The surface our binder covered belonged to a radical SAM domain protein, and consisted mostly of loops, with some helix and strand alongside. It presented a mixture of aromatic rings, small polar groups and positive charges.

The target had this sequence: MDQLNLFSEEEVKREKLGKTAIEYKAASSILTPASGFMADYDYTLNPYSGCSFGCTYCYAAFFSRNKEKMDGWGDWLTVKENALSLLKKKRKRPLIDKTIYLSSVTDPYQPVEKELELTRSILKELLDFHKVRLVIQTRSALVTRDIDLLQKYETLQVNMTVTTDSEKVRKVFEPFCTGNKQRIKAITEMHNAGIQSCITMTPLLPIENPVQFADDLLATGIKRFIIQPFHKDKGKFVRGTRNEALKILNEFNWSDEEYNRVLSVMREKIPNLGIGKTGFAPI

We started from this 86-residue minibinder: QRFTDDERRLARQLFEIFADLLESDGSLDDLLDALRRLRRDSSDDFDPMFHRFFGMDFDNITDDFPDDPDGLLEFFAQFFQFLFFQ

Co-folded model of the target and the binder:
Amino acid sequence: MDQLNLFSEEEVKREKLGKTAIEYKAASSILTPASGFMADYDYTLNPYSGCSFGCTYCYAAFFSRNKEKMDGWGDWLTVKENALSLLKKKRKRPLIDKTIYLSSVTDPYQPVEKELELTRSILKELLDFHKVRLVIQTRSALVTRDIDLLQKYETLQVNMTVTTDSEKVRKVFEPFCTGNKQRIKAITEMHNAGIQSCITMTPLLPIENPVQFADDLLATGIKRFIIQPFHKDKGKFVRGTRNEALKILNEFNWSDEEYNRVLSVMREKIPNLGIGKTGFAPI
Amino acid sequence: QRFTDDERRLARQLFEIFADLLESDGSLDDLLDALRRLRRDSSDDFDPMFHRFFGMDFDNITDDFPDDPDGLLEFFAQFFQFLFFQ
Repeated sequence: MDQLNLFSEEEVKREKLGKTAIEYKAASSILTPASGFMADYDYTLNPYSGCSFGCTYCYAAFFSRNKEKMDGWGDWLTVKENALSLLKKKRKRPLIDKTIYLSSVTDPYQPVEKELELTRSILKELLDFHKVRLVIQTRSALVTRDIDLLQKYETLQVNMTVTTDSEKVRKVFEPFCTGNKQRIKAITEMHNAGIQSCITMTPLLPIENPVQFADDLLATGIKRFIIQPFHKDKGKFVRGTRNEALKILNEFNWSDEEYNRVLSVMREKIPNLGIGKTGFAPI
Repeated sequence: QRFTDDERRLARQLFEIFADLLESDGSLDDLLDALRRLRRDSSDDFDPMFHRFFGMDFDNITDDFPDDPDGLLEFFAQFFQFLFFQ
């Protein structure tokens, strides 16, 4: 086994996890120059391509290598098995005060990460040999595994995606994600460990009880909240939405008008609610 | 950050290139050729608008992403995340 391999010689590479097929490939790069939405960052960092969470609203699906992978979003992921080797080459010119967004087109804590610890190895490399300003975006409670490393970062924020107070809605839009209550519990644990934390409702999906939802968010003690609409009527976005997602949107009468009503309730309770790109600004 | 009508039109044209390429299983070279055609056929301000969208001049793309289709897809996807929240 060569030194570019993430795995020990005694371990068999897992080729499937649940319904998700797992491929392992050498990537050409691990740090992507930030652009567009992320233009205020220096880099984005994606340890994986694809995402086993398979969320129906995910824009990243439309940037798959081919139509089969786009249509099968959630059913595949690719591990960038040389990610750590690529970062080790950067030790010659360490990343100092560079802003990094982890991750833009995948989730760094998707289920395979529990076994592979690839994101954890990247965090340790960045901590030990660089001095970066890091924002982590995830919808997975697995991020709490790495509190021991994250507490050591001088400049770091963790963004937890929380999309709805409804398990019925979550099961349709995010069938393979942890429940939103578990996500709230996880990000609260991050906060209580002294890690700068943000709850991102990106997107906000149908809400059963906006007042109670806002109260539950405030009860965490977290001060940073970001909200974004879900646009069911946008062209390519809507084509990525499954039939069952459309049924539940109709059940809730989820429209731009209903979103704005819920937003108004949320803003009354959360005066510093961030909206749009400014909520993702680098730290 | 609001886009002008011309910028929104260009952003939609760029997205359609990716969508058409994906439907046809096109290559990275096919993508770059389609982008070059769009640039050539655009009336005025392609280069300034492209720079505003991506923080990079169009002519530098081939230098930064030779044989790195995943990196190029990630680079473009980051822009369209922004468009999806408009």

Every structure and binding outcome here was predicted by computer from a modelled interface, and none was measured. Each design added one binder mutation to the reference, meaning the best design up to that point.

We began with F75Y, in the binder's fifth helix, where the phenylalanine lay against target T32 and S35. Predicted affinity fell, and the starting design remained the reference. The mutant could not be placed on the target with confidence, so we had no reliable picture of what the added hydroxyl did.

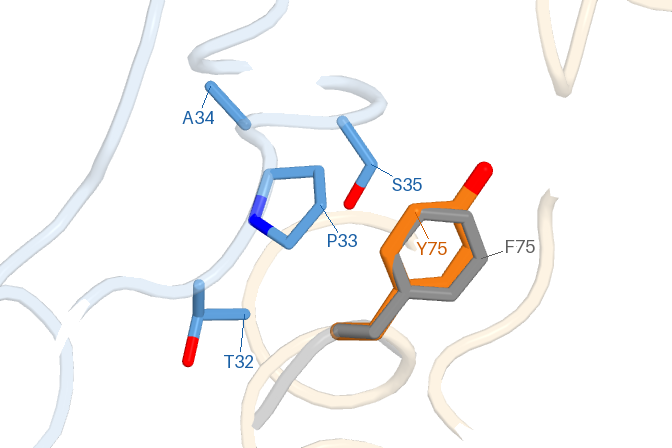
F75Y is shown with target T32, P33, A34 and S35, the old side chain in gray, the new in orange and the target residues in blue. Each close-up shows one of several predicted models, with close polar atoms joined by dashes; the text follows the consensus of the predictions, so the two can differ.

D67T changed a loop aspartate whose backbone hydrogen-bonded to target S28. The modelled interface deteriorated, and the aspartate stayed. Threonine made no lasting contact, and the binder shifted: its fifth helix gained contacts with target F63, S35 and G36, while its first helix lost those with K236, N66 and M70. The aspartate may have helped set how the binder sat.

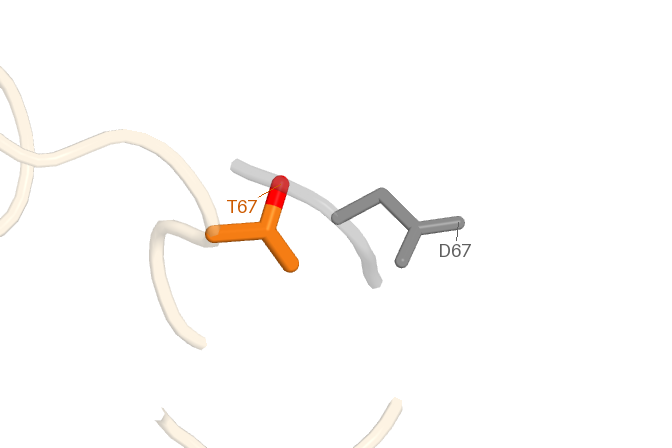
D67T is shown with the old binder laid onto the new pose and no target residue close enough to draw.

In the first helix, F15L replaced a ring that touched target F62 and F63. Predicted affinity rose, making this design the reference. Leucine kept F62 and exchanged F63 for target F237. Elsewhere, binder F65 met target P33, while binder A19 and L22 lost target K236 and M70, respectively. A smaller, still hydrophobic side chain probably fitted better between the target's rings.

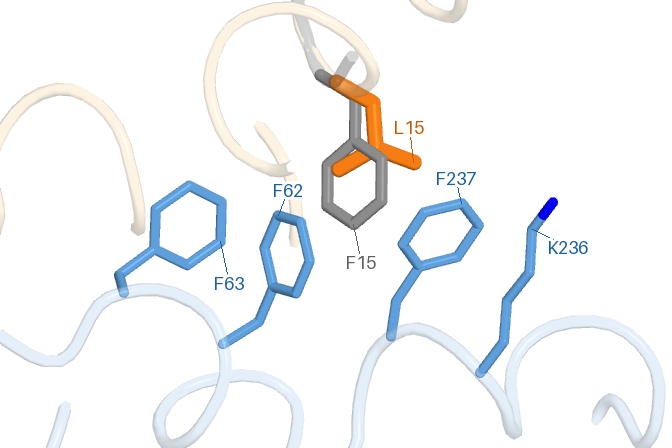
F15L appears with target F62, F63, K236 and F237.

R8Q removed a positive charge from the first helix, at a position with no steady hold on the target. The modelled interface was essentially unchanged, so the mutation was not kept. Glutamine found no partner either.

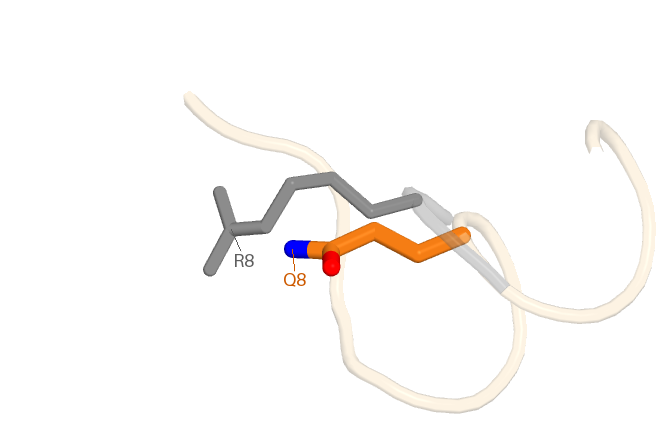
R8Q is shown with no target residue near enough to draw.

Next came P69L, at the start of the fifth helix, where proline rested against target R65. The modelled interface improved, and P69L joined F15L in the reference. Leucine also touched R65, and the gains came elsewhere: binder L22 formed a backbone hydrogen bond with target K67 and recovered M70, and binder D25 reached target N66. Binder D67 lost its bond to target S28, and binder L73 eased away from R65. Replacing the rigid proline may have let the binder settle better along this stretch.

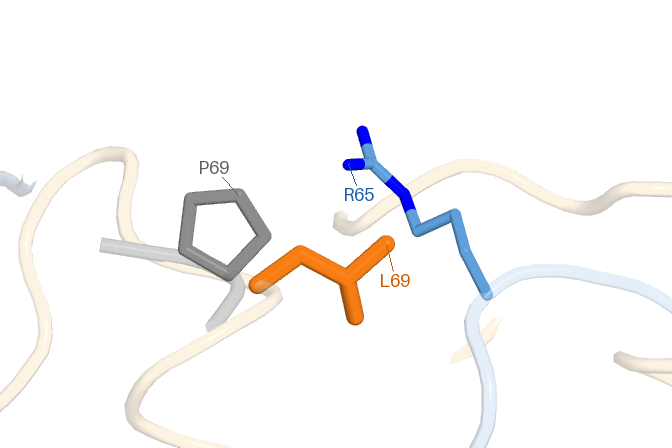
P69L is shown beside target R65.

One turn along, L73F enlarged a leucine that only grazed target F63, S64 and R65. This lowered predicted affinity, and leucine was retained. The new ring did lie against F63 and R65, so the contacts did not explain the decline.

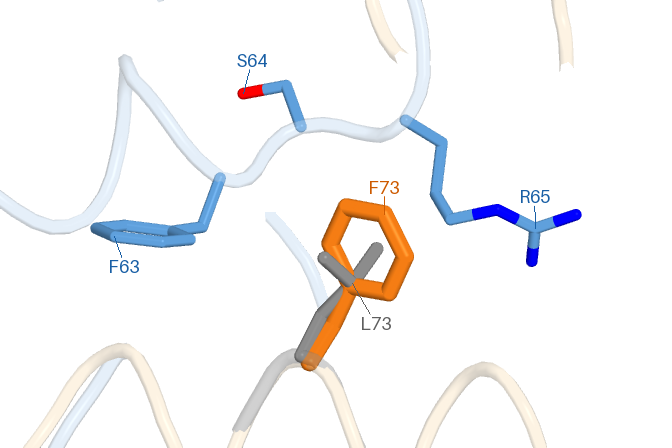
L73F appears with target F63, S64 and R65.

Further along that helix, Q81K put a charge where glutamine had leaned on target Y59. Predicted affinity held about level, and the reference stood. Lysine kept Y59 and also reached target Y101, an added contact with no evident benefit.

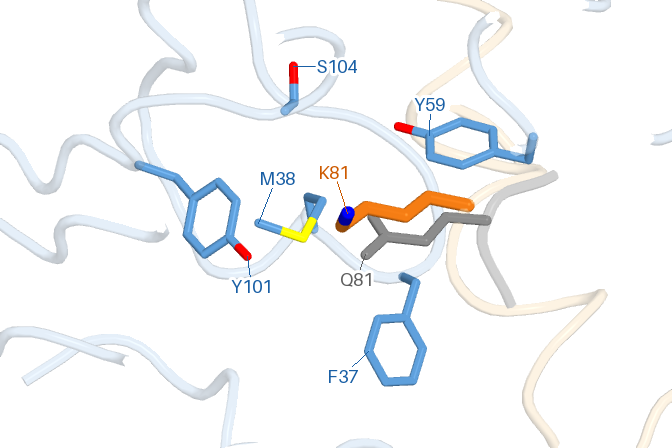
Q81K is shown among target F37, M38, Y59, Y101 and S104.

Back in the first helix, L22E altered a leucine that nestled among target F62, S64, N66, K67 and M70, with a backbone bond to K67. The modelled interface deteriorated, and the mutation was dropped. Glutamate still touched N66, K67 and M70, but lost F62, S64 and the backbone bond, although binder L73 gained target F63 and R65. Even with a lysine nearby, this site seemed to prefer a hydrophobic group to a carboxylate, which is costly to take out of water.

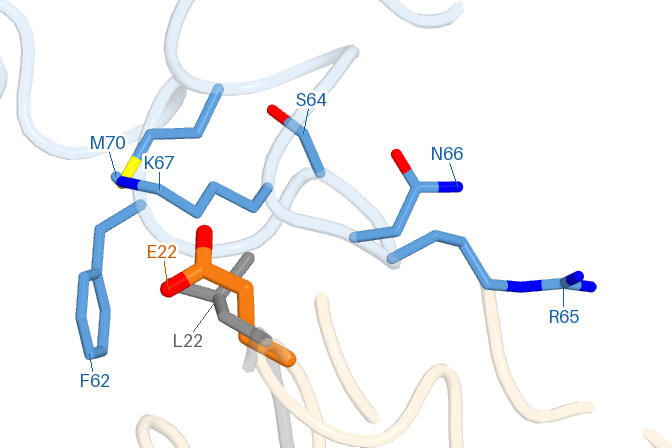
L22E appears with target F62, S64, R65, N66, K67 and M70.

At the binder's C-terminus, Q86R replaced a glutamine that just skimmed target H231 and K234. The modelled interface stayed much as it was, and we kept glutamine. Arginine only grazed H231, suggesting that this end was too loosely engaged for the change to matter.

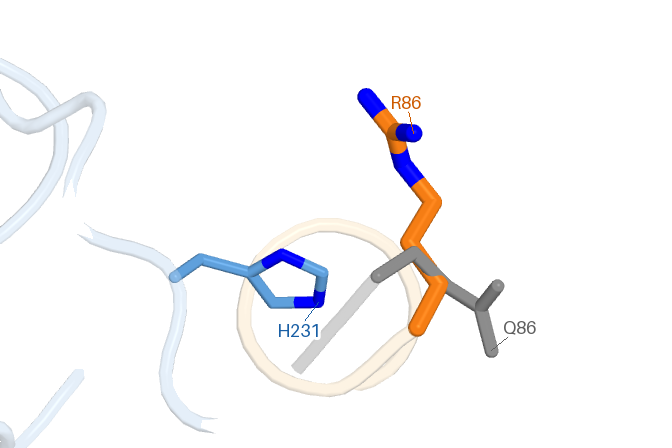
Q86R is shown beside target H231.

F18A, in the first helix, cut back a ring that lay against target F62 and F63. Predicted affinity fell sharply, so phenylalanine stayed. Alanine held only F63. Binder A19, L22 and D25 also lost target F62, M70 and N66, respectively, and new contacts from binder L15 and L22 did not compensate. The large ring probably both covered the aromatic patch and positioned its neighbours.

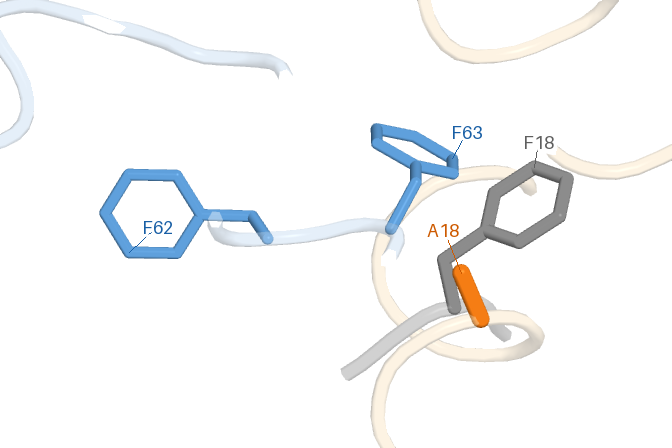
F18A is shown with target F62 and F63.

F79N replaced a fifth-helix phenylalanine that merely brushed target S35, G36 and F37. The modelled interface improved, and the reference now carried F15L, P69L and F79N. Asparagine hydrogen-bonded to the backbone of S35 and F37 and rested against F37. Binder F54 gained backbone bonds to target S35 and G36, while binder F53 lost its bond to G36 and binder F75 and F85 lost target P33 and Q228, respectively. The likely lesson was that a loop with available backbone groups suited a small amide better than a loosely placed ring.

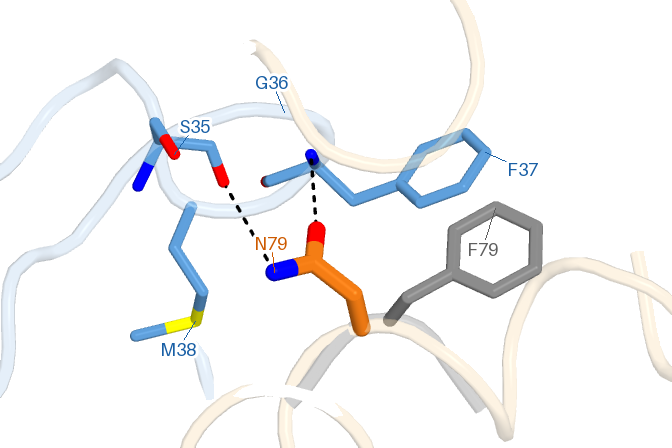
F79N appears alongside target S35, G36, F37 and M38.

I17V trimmed a first-helix isoleucine that had no persistent contact with the target. Predicted affinity scarcely moved, and the reference was left as it was. Valine likewise stayed out of the interface.

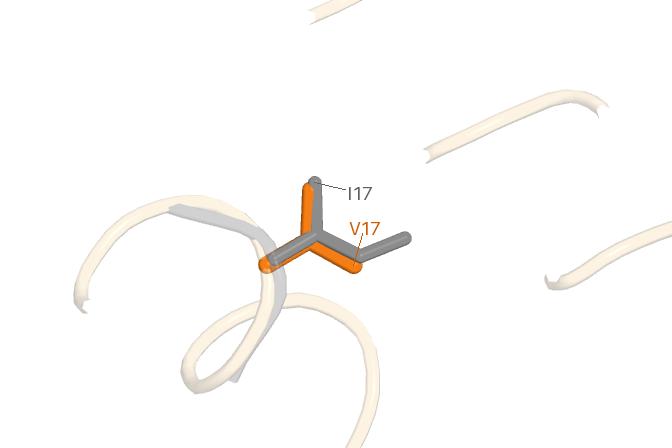
I17V is shown with no target residue within drawing distance.

Nearby, A19M lengthened an alanine that touched target F62. The modelled interface deteriorated, and alanine remained. Methionine reached both F62 and target M70, but binder L15 lost target F62 and F237, and binder F18 lost F62 too. The longer side chain apparently crowded its neighbours away from those rings.

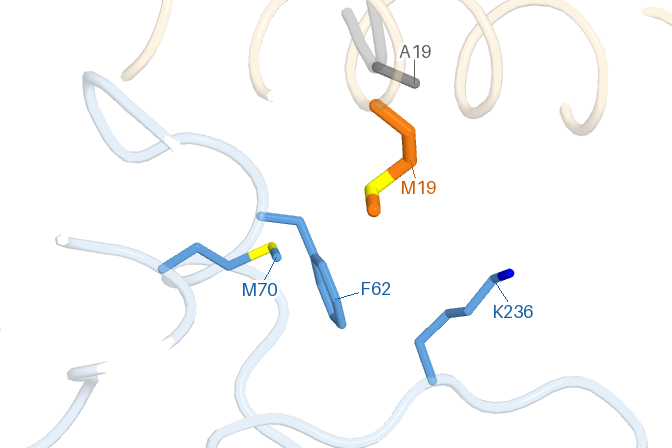
A19M appears with target F62, M70 and K236.

R8Q then came up again on the updated reference, where the arginine still had no stable target partner. Once more predicted affinity was about the same, and arginine stayed. Glutamine made no lasting contact, and binder D68 lost its hydrogen bond to target S29 at little apparent cost.

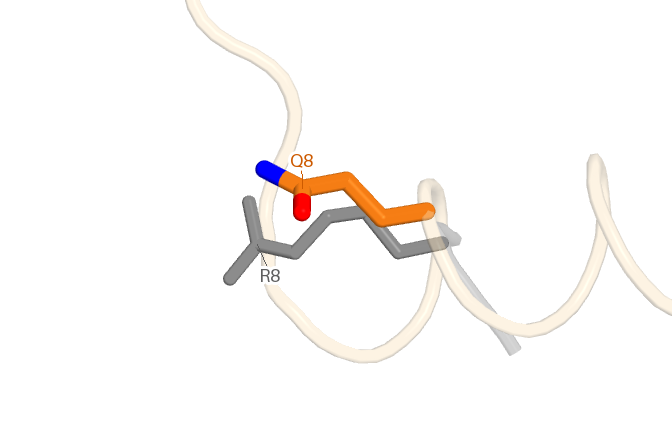
R8Q is shown again, with no target residue close enough to include.

F75Y also returned, with the phenylalanine now touching only target T32. Predicted affinity fell, and the mutation was set aside. This time tyrosine could be placed, keeping T32 and hydrogen-bonding to target S35, while binder F85 regained target Q228. However, binder F54 lost its backbone bond to target G36, and binder F65 lost target T32 and P33. Making room for the hydroxyl may have disturbed the fit against this loop, which would be consistent with both tyrosine designs.

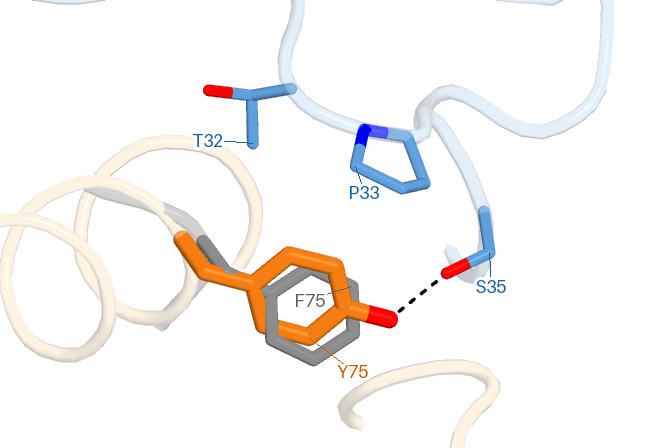
F75Y appears with target T32, P33 and S35.

The best design overall combined F15L, P69L and F79N. Its interface was modelled with confidence, and its predicted affinity stood far above that of the start.

Its sequence was: QRFTDDERRLARQLLEIFADLLESDGSLDDLLDALRRLRRDSSDDFDPMFHRFFGMDFDNITDDFPDDLDGLLEFFAQNFQFLFFQ

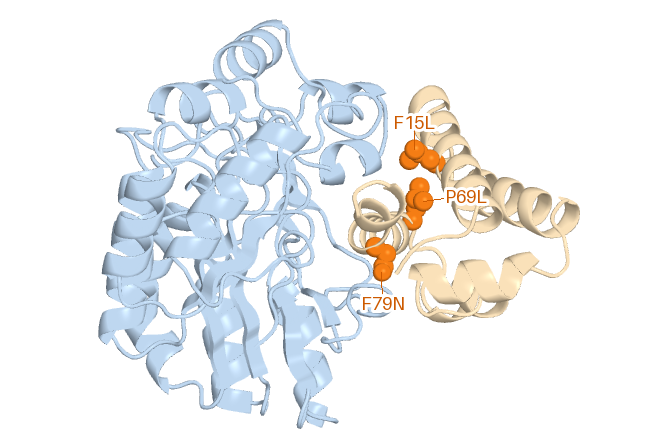
The whole final complex is shown with the target in pale blue, the binder in pale orange and the side chains from F15L, P69L and F79N as orange spheres.

So what did this target want from a binder? The predictions favoured hydrophobic cover for target F62, F63 and their surroundings, with a large ring at binder position 18, leucines at 15 and 22, and a small residue at 19. Along the fifth helix they favoured leucine over proline at 69, beside target R65, and a small amide at 79 to meet the backbone of target S35 and F37. Binder D70 and E74 formed salt bridges with target R65 and K80, respectively, and binder Q78 supplied further hydrogen bonds, though none of these three was varied.

The predictions argued against shrinking binder F18 above all, and also against a carboxylate at 22, extra bulk at 19 or 73, tyrosine at 75 and threonine at 67. The mutations tried at 8, 17, 81 and 86 made little difference. An extra contact alone did not ensure a better modelled interface, and how the neighbouring residues fitted around it seemed to matter as well.